Researcher: The target is flavodoxin from Treponema, with this sequence: MADTLVVYFSLEGNVDFIARELAKELGADLYRLQTVKEYPKKGLMKFVHGGRDTIKGFKPELKGQLPDLSAYKTILVGAPVWASKPAAPLNTFFDGADFSGKSVSLFASSAGGNSKKCLVIMREIAGKKGGTVKEEEEFTNPLKDPEKTIAQVKAFAERIKC

The starting minibinder is: QDELLEELLDLIEDVFGDEEEGEDEDDIGADDEILDELYNIYNKIDDENIKKAIKLLIEILRKSKKGNISKKEKRRLINKAEDYLRRYFQ

Modeller: The structures and outcomes here all come from a computational model and, though plausible, have not been measured.

Researcher: What happens if binder glutamate 13 goes to phenylalanine and glutamine 90 to tyrosine?

Modeller: Predicted binding is greatly reduced. Phe13, in the first helix, keeps its contact with target Val48 but cannot form the salt bridge to Arg52. Tyr90, at the binder's tip, adds contact with target Trp82, so the lost charge pair is the likelier cause.

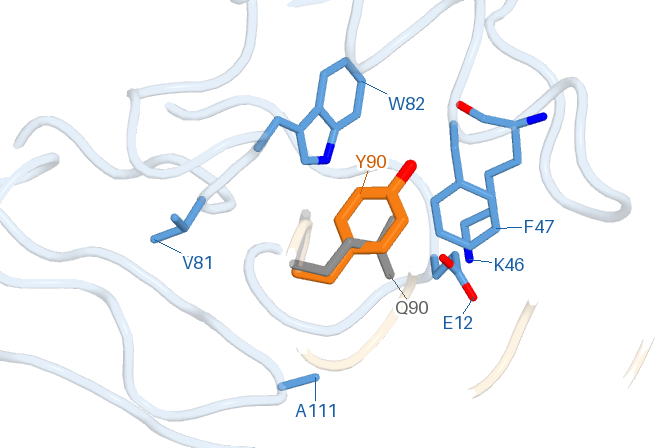
Glutamine 90 to tyrosine, with the old side chain gray, the new one orange, and target residues including Lys46, Phe47 and Trp82 blue. In every panel, a dashed line is a polar contact in that particular model; the text goes by what most predictions agree on, which may be fewer bonds.

Researcher: And isoleucine 78 to valine with leucine 85 to isoleucine?

Modeller: Predicted binding is essentially unchanged. These fourth-helix positions still meet target Leu44 and Phe47, respectively. Binder Glu20 and Glu82 lose hydrogen bonds to the target's Leu44 backbone at no evident cost. The starting sequence remains the working design.

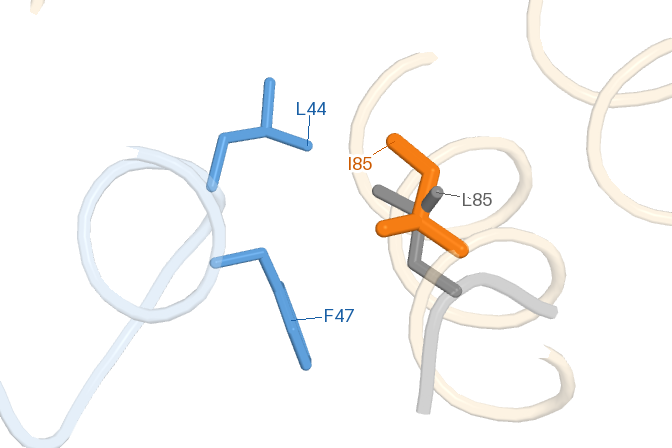
Leucine 85 to isoleucine, beside target Leu44 and Phe47.

Researcher: What about glutamate 82 to serine and glutamine 90 to phenylalanine?

Modeller: This variant underperforms in silico. Glu82 lies against target Gly43, Leu44 and Phe47, which the short serine hardly reaches. Phe90 gains target Trp82 but gives up a hydrogen bond to Lys46. Either loss could matter.

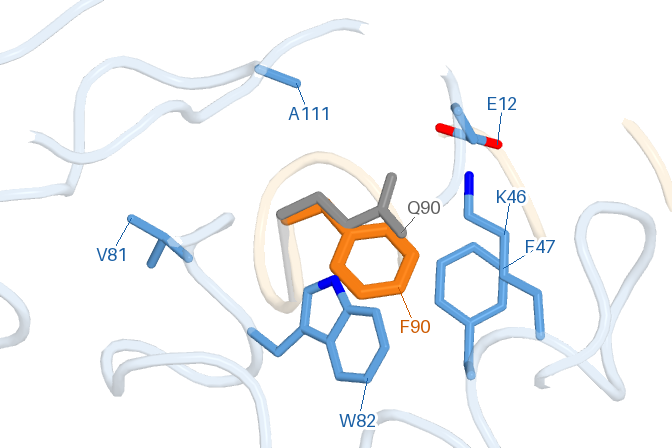
Glutamine 90 to phenylalanine, near target Lys46, Phe47 and Trp82.

Researcher: Aspartate 2 to glutamate, with phenylalanine 89 to methionine?

Modeller: There is no clear change in predicted binding, and neither is kept. Glu2 preserves the salt bridge to target Lys85. Met89 loses side-chain contact with target Gly51 and Ala83 but retains Phe47 and the backbone hydrogen bond to Ala83, suggesting that a flexible hydrophobic residue can serve here.

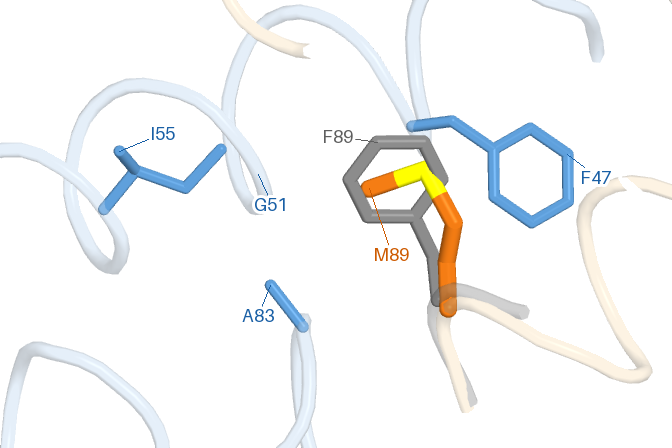
Phenylalanine 89 to methionine, near target Phe47, Gly51 and Ala83.

Researcher: How do aspartate 10 to tyrosine and glutamate 13 to valine fare?

Modeller: They underperform badly in silico. Both original carboxylates pair with target Arg52, and neutral replacements cannot balance its charge. That may explain the result, but the variant's placement is too uncertain to describe new contacts.

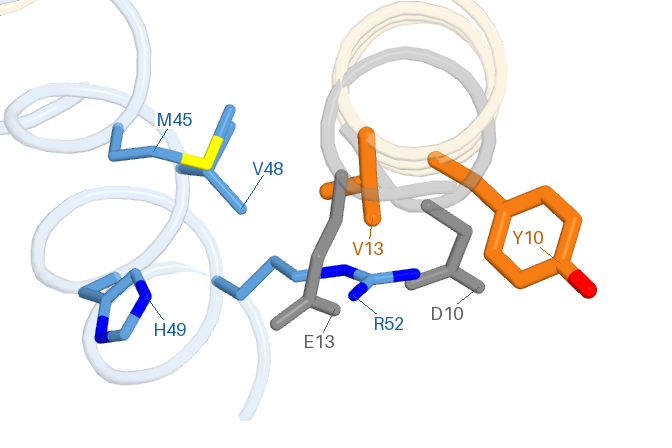
Aspartate 10 to tyrosine and glutamate 13 to valine, with target Val48 and Arg52.

Researcher: Suppose leucine 9 goes to isoleucine and phenylalanine 89 to arginine.

Modeller: Predicted binding is sharply reduced. Ile9 keeps the leucine's contacts with target Val48, Gly51 and Arg52, and adds Phe47. Arg89, however, leaves target Phe47 and Ala83 and brings a positive charge close to Lys46, probably trading hydrophobic contact for repulsion.

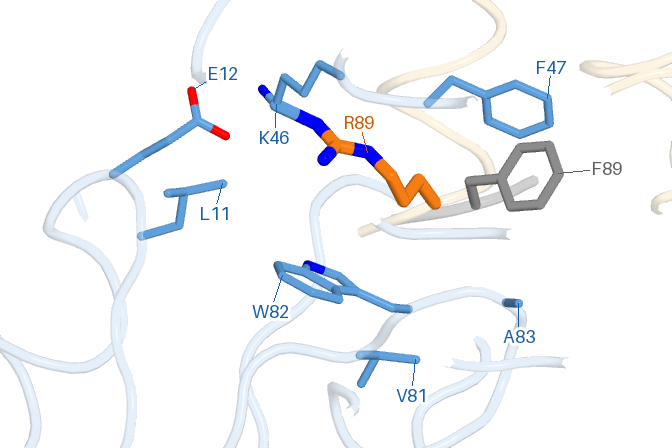
Phenylalanine 89 to arginine, near target Lys46, Phe47 and Trp82.

Researcher: What of lysine 72 to glutamate and arginine 86 to glutamate?

Modeller: Predicted binding is improved, and this becomes the working design. Arg86 sits near the like charge of target Lys46. Glu86 removes that repulsion, stays against Phe47 and reaches Ala111, though binder Gln90 loses its contacts with Lys46 and Phe47. Position 72 makes no consistent target contact either way, so position 86 is the more plausible source of the gain.

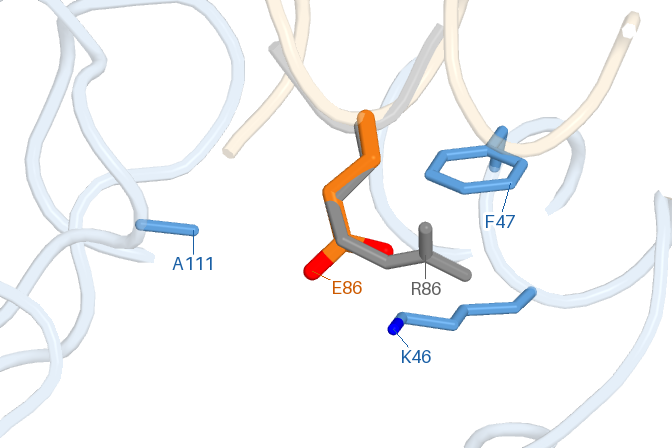
Arginine 86 to glutamate, beside target Lys46, Phe47 and Ala111.

Researcher: From there, glutamate 6 to aspartate and leucine 9 to isoleucine?

Modeller: The pair underperforms the working design in silico. The shorter Asp6 forms a salt bridge with target Lys56 but no longer covers Ile55. Ile9 again reaches target Phe47, while binder Glu82 and Glu86 lose that ring. The new contacts apparently fail to repay those lost.

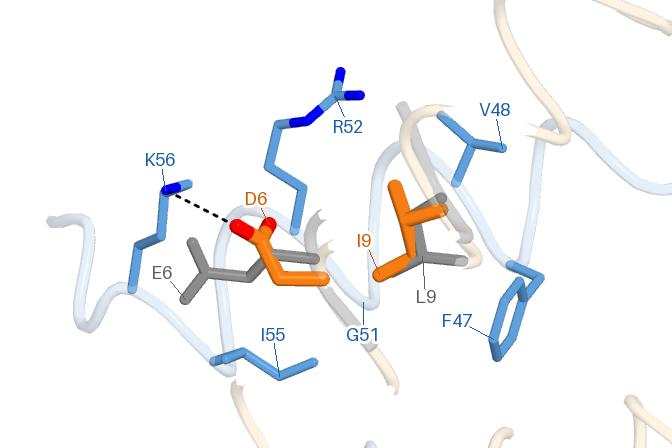
Glutamate 6 to aspartate and leucine 9 to isoleucine, along target Phe47, Val48, Ile55 and Lys56.

Researcher: And glutamate 6 to glycine with phenylalanine 89 to glutamate?

Modeller: Predicted binding is reduced. Glycine has no side chain to lay against target Ile55 and Lys56, and tends to destabilize helices. Glu89 touches target Phe47 and Trp82 but loses Gly51 and Ala83, and its charge probably suits this aromatic patch poorly.

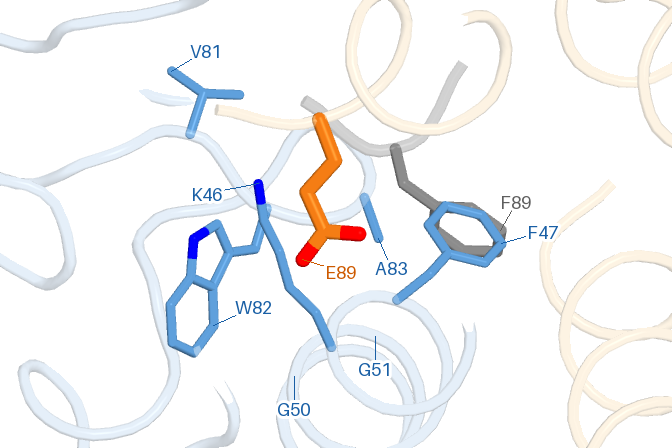
Phenylalanine 89 to glutamate, near target Phe47, Trp82 and Ala83.

Researcher: What about leucine 5 to phenylalanine and phenylalanine 16 to methionine?

Modeller: In silico, this variant underperforms. Phe5 keeps target Ile55 and adds Ala83, while Met16 still meets Leu44. Binder Glu6 and Phe89 lose side-chain contact with Ile55 and Ala83, respectively, so the larger ring may crowd its neighbours.

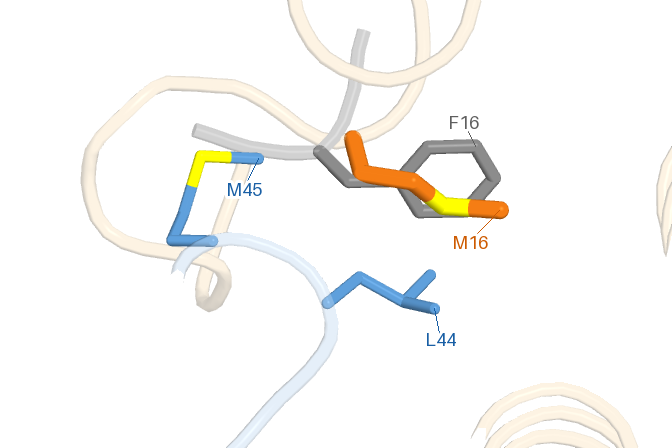
Phenylalanine 16 to methionine, beside target Leu44 and Met45.

Researcher: Phenylalanine 16 to tyrosine, together with phenylalanine 89 to asparagine?

Modeller: These reduce predicted binding. Tyr16 stays on target Leu44, but the small, polar Asn89 gives up Phe47, Gly51 and Ala83 and touches only Trp82. Uncovering that hydrophobic surface is a likely cost.

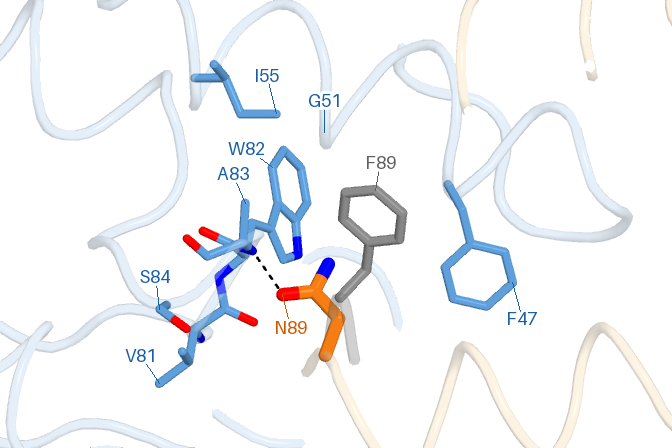
Phenylalanine 89 to asparagine, near target Phe47, Trp82 and Ala83.

Researcher: How about leucine 9 to tryptophan and glutamate 13 to tyrosine?

Modeller: The variant underperforms by a wide margin in silico. Trp9 adds a hydrogen bond to the target's Phe47 backbone and reaches Ile55, but binder Asp2 and Leu5 lose Ile55, perhaps displaced by its bulk. Tyr13 rests against target His49 and Arg52 without the salt bridge.

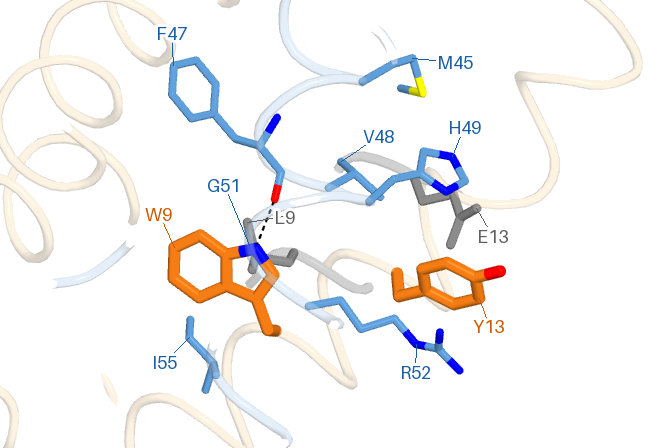
Leucine 9 to tryptophan and glutamate 13 to tyrosine, along target Phe47, His49, Arg52 and Ile55.

Researcher: What if glutamate 6 goes to aspartate and glutamate 13 to proline?

Modeller: Predicted binding is much reduced. Asp6 again trades target Ile55 for a salt bridge with Lys56. Pro13 touches target Met45 and Val48 but cannot pair with Arg52, and may distort the helix. The binder's tip also loses its backbone hydrogen bonds to target Ala83 and Ala111.

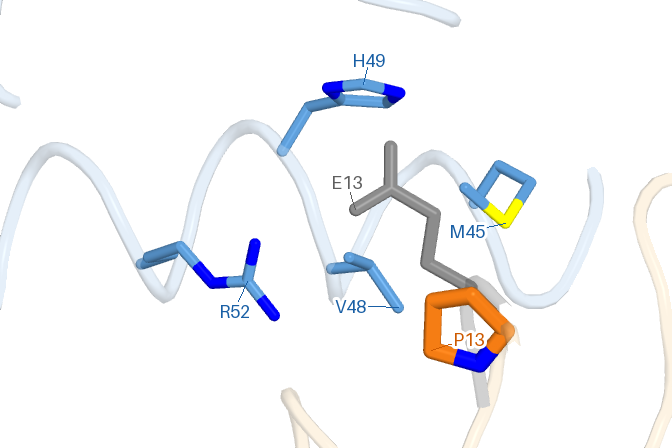
Glutamate 13 to proline, near target Met45, Val48 and Arg52.

Researcher: And phenylalanine 16 to asparagine with glutamate 82 to proline?

Modeller: That combination heavily underperforms in silico. Asn16 shifts from target Leu44 to Met45. Pro82 retains Leu44 and Phe47 but loses Gly43 and the hydrogen bond to the Leu44 backbone. Poorer coverage of Leu44 and a proline within the fourth helix could both contribute.

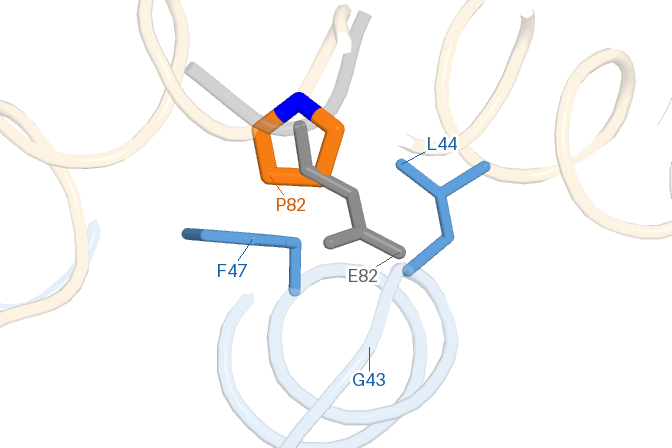
Glutamate 82 to proline, beside target Gly43, Leu44 and Phe47.

Researcher: Aspartate 10 to glutamine and phenylalanine 16 to tyrosine?

Modeller: Predicted binding is reduced. Neutral Gln10 only grazes target Arg52, where aspartate forms a salt bridge. Tyr16 preserves the contact with target Leu44, which points toward the lost charge pair, although a cost from the added hydroxyl cannot be excluded.

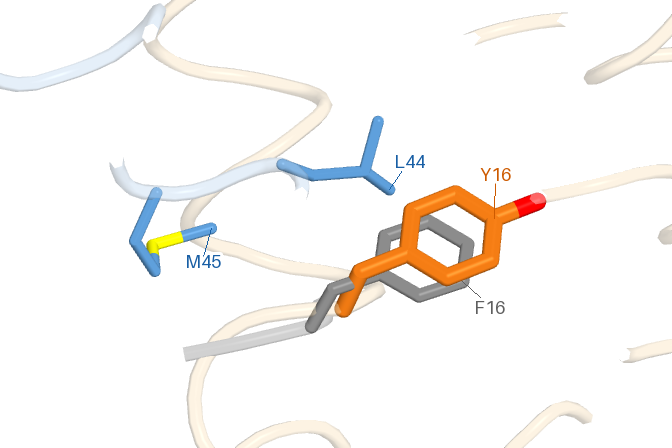
Phenylalanine 16 to tyrosine, beside target Leu44 and Met45.

Researcher: What do leucine 5 to isoleucine and glutamate 6 to leucine do?

Modeller: They outperform the working design in silico and are carried forward. Ile5 stays on target Ile55. Leu6 keeps Ile55 and Lys56 and adds Arg52. Arginine and lysine have long hydrocarbon stems, so leucine plausibly fits between them and Ile55, though the gain belongs to both substitutions together.

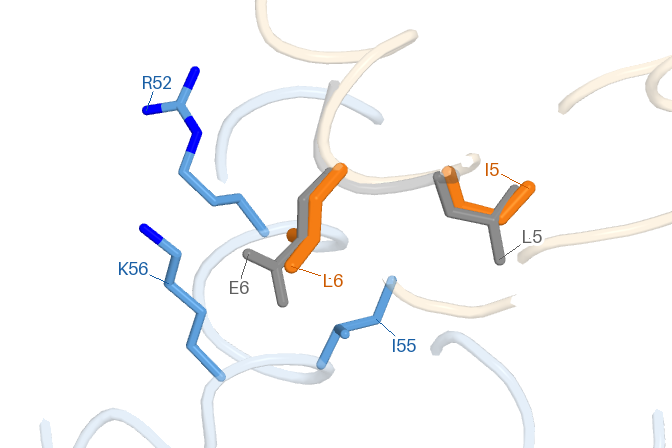
Leucine 5 to isoleucine and glutamate 6 to leucine, against target Arg52, Ile55 and Lys56.

Researcher: Then leucine 6 to tyrosine and glutamate 82 to alanine?

Modeller: Predicted binding is reduced. Tyr6 keeps target Arg52 and Lys56 but loses Ile55. Ala82, like the serine earlier, seems too short to cover target Gly43, Leu44 and Phe47.

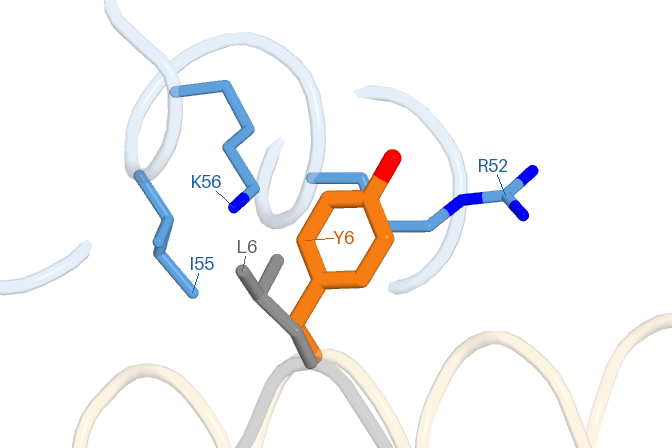
Leucine 6 to tyrosine, near target Arg52, Ile55 and Lys56.

Researcher: And leucine 9 to phenylalanine with glutamine 90 to phenylalanine?

Modeller: This variant underperforms in silico. Phe9 adds target Phe47, and Phe90 adds side-chain contact with Lys46, Trp82 and Ala111, while binder Glu13 loses Val48. These mostly added contacts do not readily explain the result.

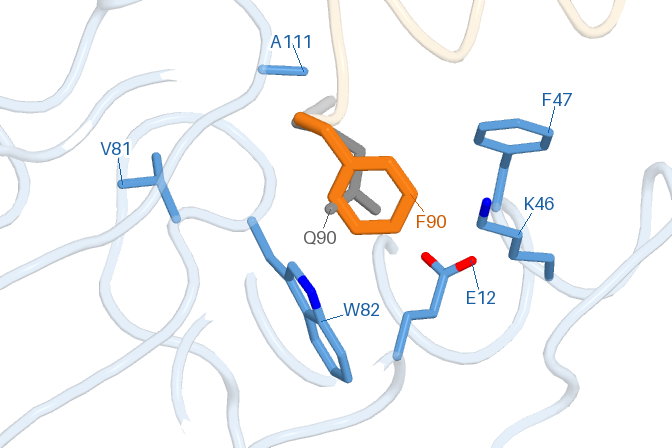
Glutamine 90 to phenylalanine, near target Lys46, Trp82 and Ala111.

Researcher: Which design is best overall?

Modeller: The one combining leucine 5 to isoleucine, glutamate 6 to leucine, lysine 72 to glutamate and arginine 86 to glutamate. It outperforms the start in silico, and its confidently modelled interface includes a salt bridge from binder Glu86 to target Lys46. Its sequence is: QDELILELLDLIEDVFGDEEEGEDEDDIGADDEILDELYNIYNKIDDENIKKAIKLLIEILRKSKKGNISKEEKRRLINKAEDYLERYFQ

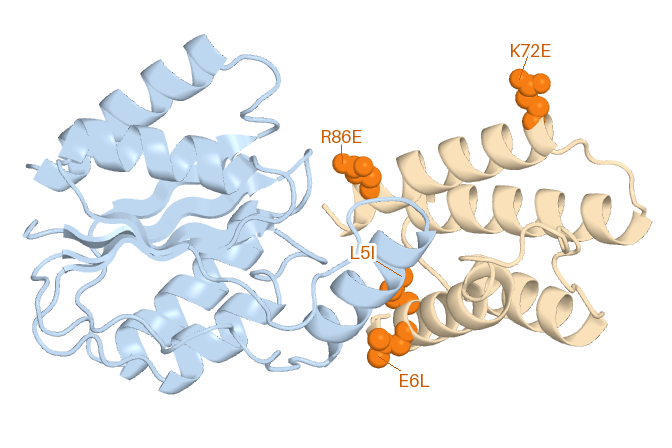
The final complex, with the target pale blue, the binder pale orange and side chains that differ from the start as orange spheres.

Researcher: What does this target want from a binder?

Modeller: The predictions favor hydrophobic coverage of its helical face, bordered by acidic residues. Binder Ile5 and Leu6 cover target Ile55, Leu9 lies over Val48 and Gly51, and Ile12, Phe16 and Ile78 meet Leu44. Target Phe47 takes an aliphatic residue at binder position 85 and phenylalanine or methionine at 89. Binder Glu82 supplies the reach to cover target Gly43, Leu44 and Phe47, while the backbone at binder positions 89 and 90 hydrogen-bonds to target Ala83 and Ala111.

For charge, they favor binder Asp10 and Glu13 facing target Arg52, and Glu86 facing Lys46. Every variant replacing Glu13 fares far worse in silico.

They disfavor positive charge near target Lys46, polar residues at binder position 89, short side chains at 6 and 82, and prolines within the contacting helices. Aromatic rings at 5, 6, 9 and 90 also accompany reduced predicted binding, even where they add contacts. Because the substitutions come in pairs, each single-position preference remains an inference.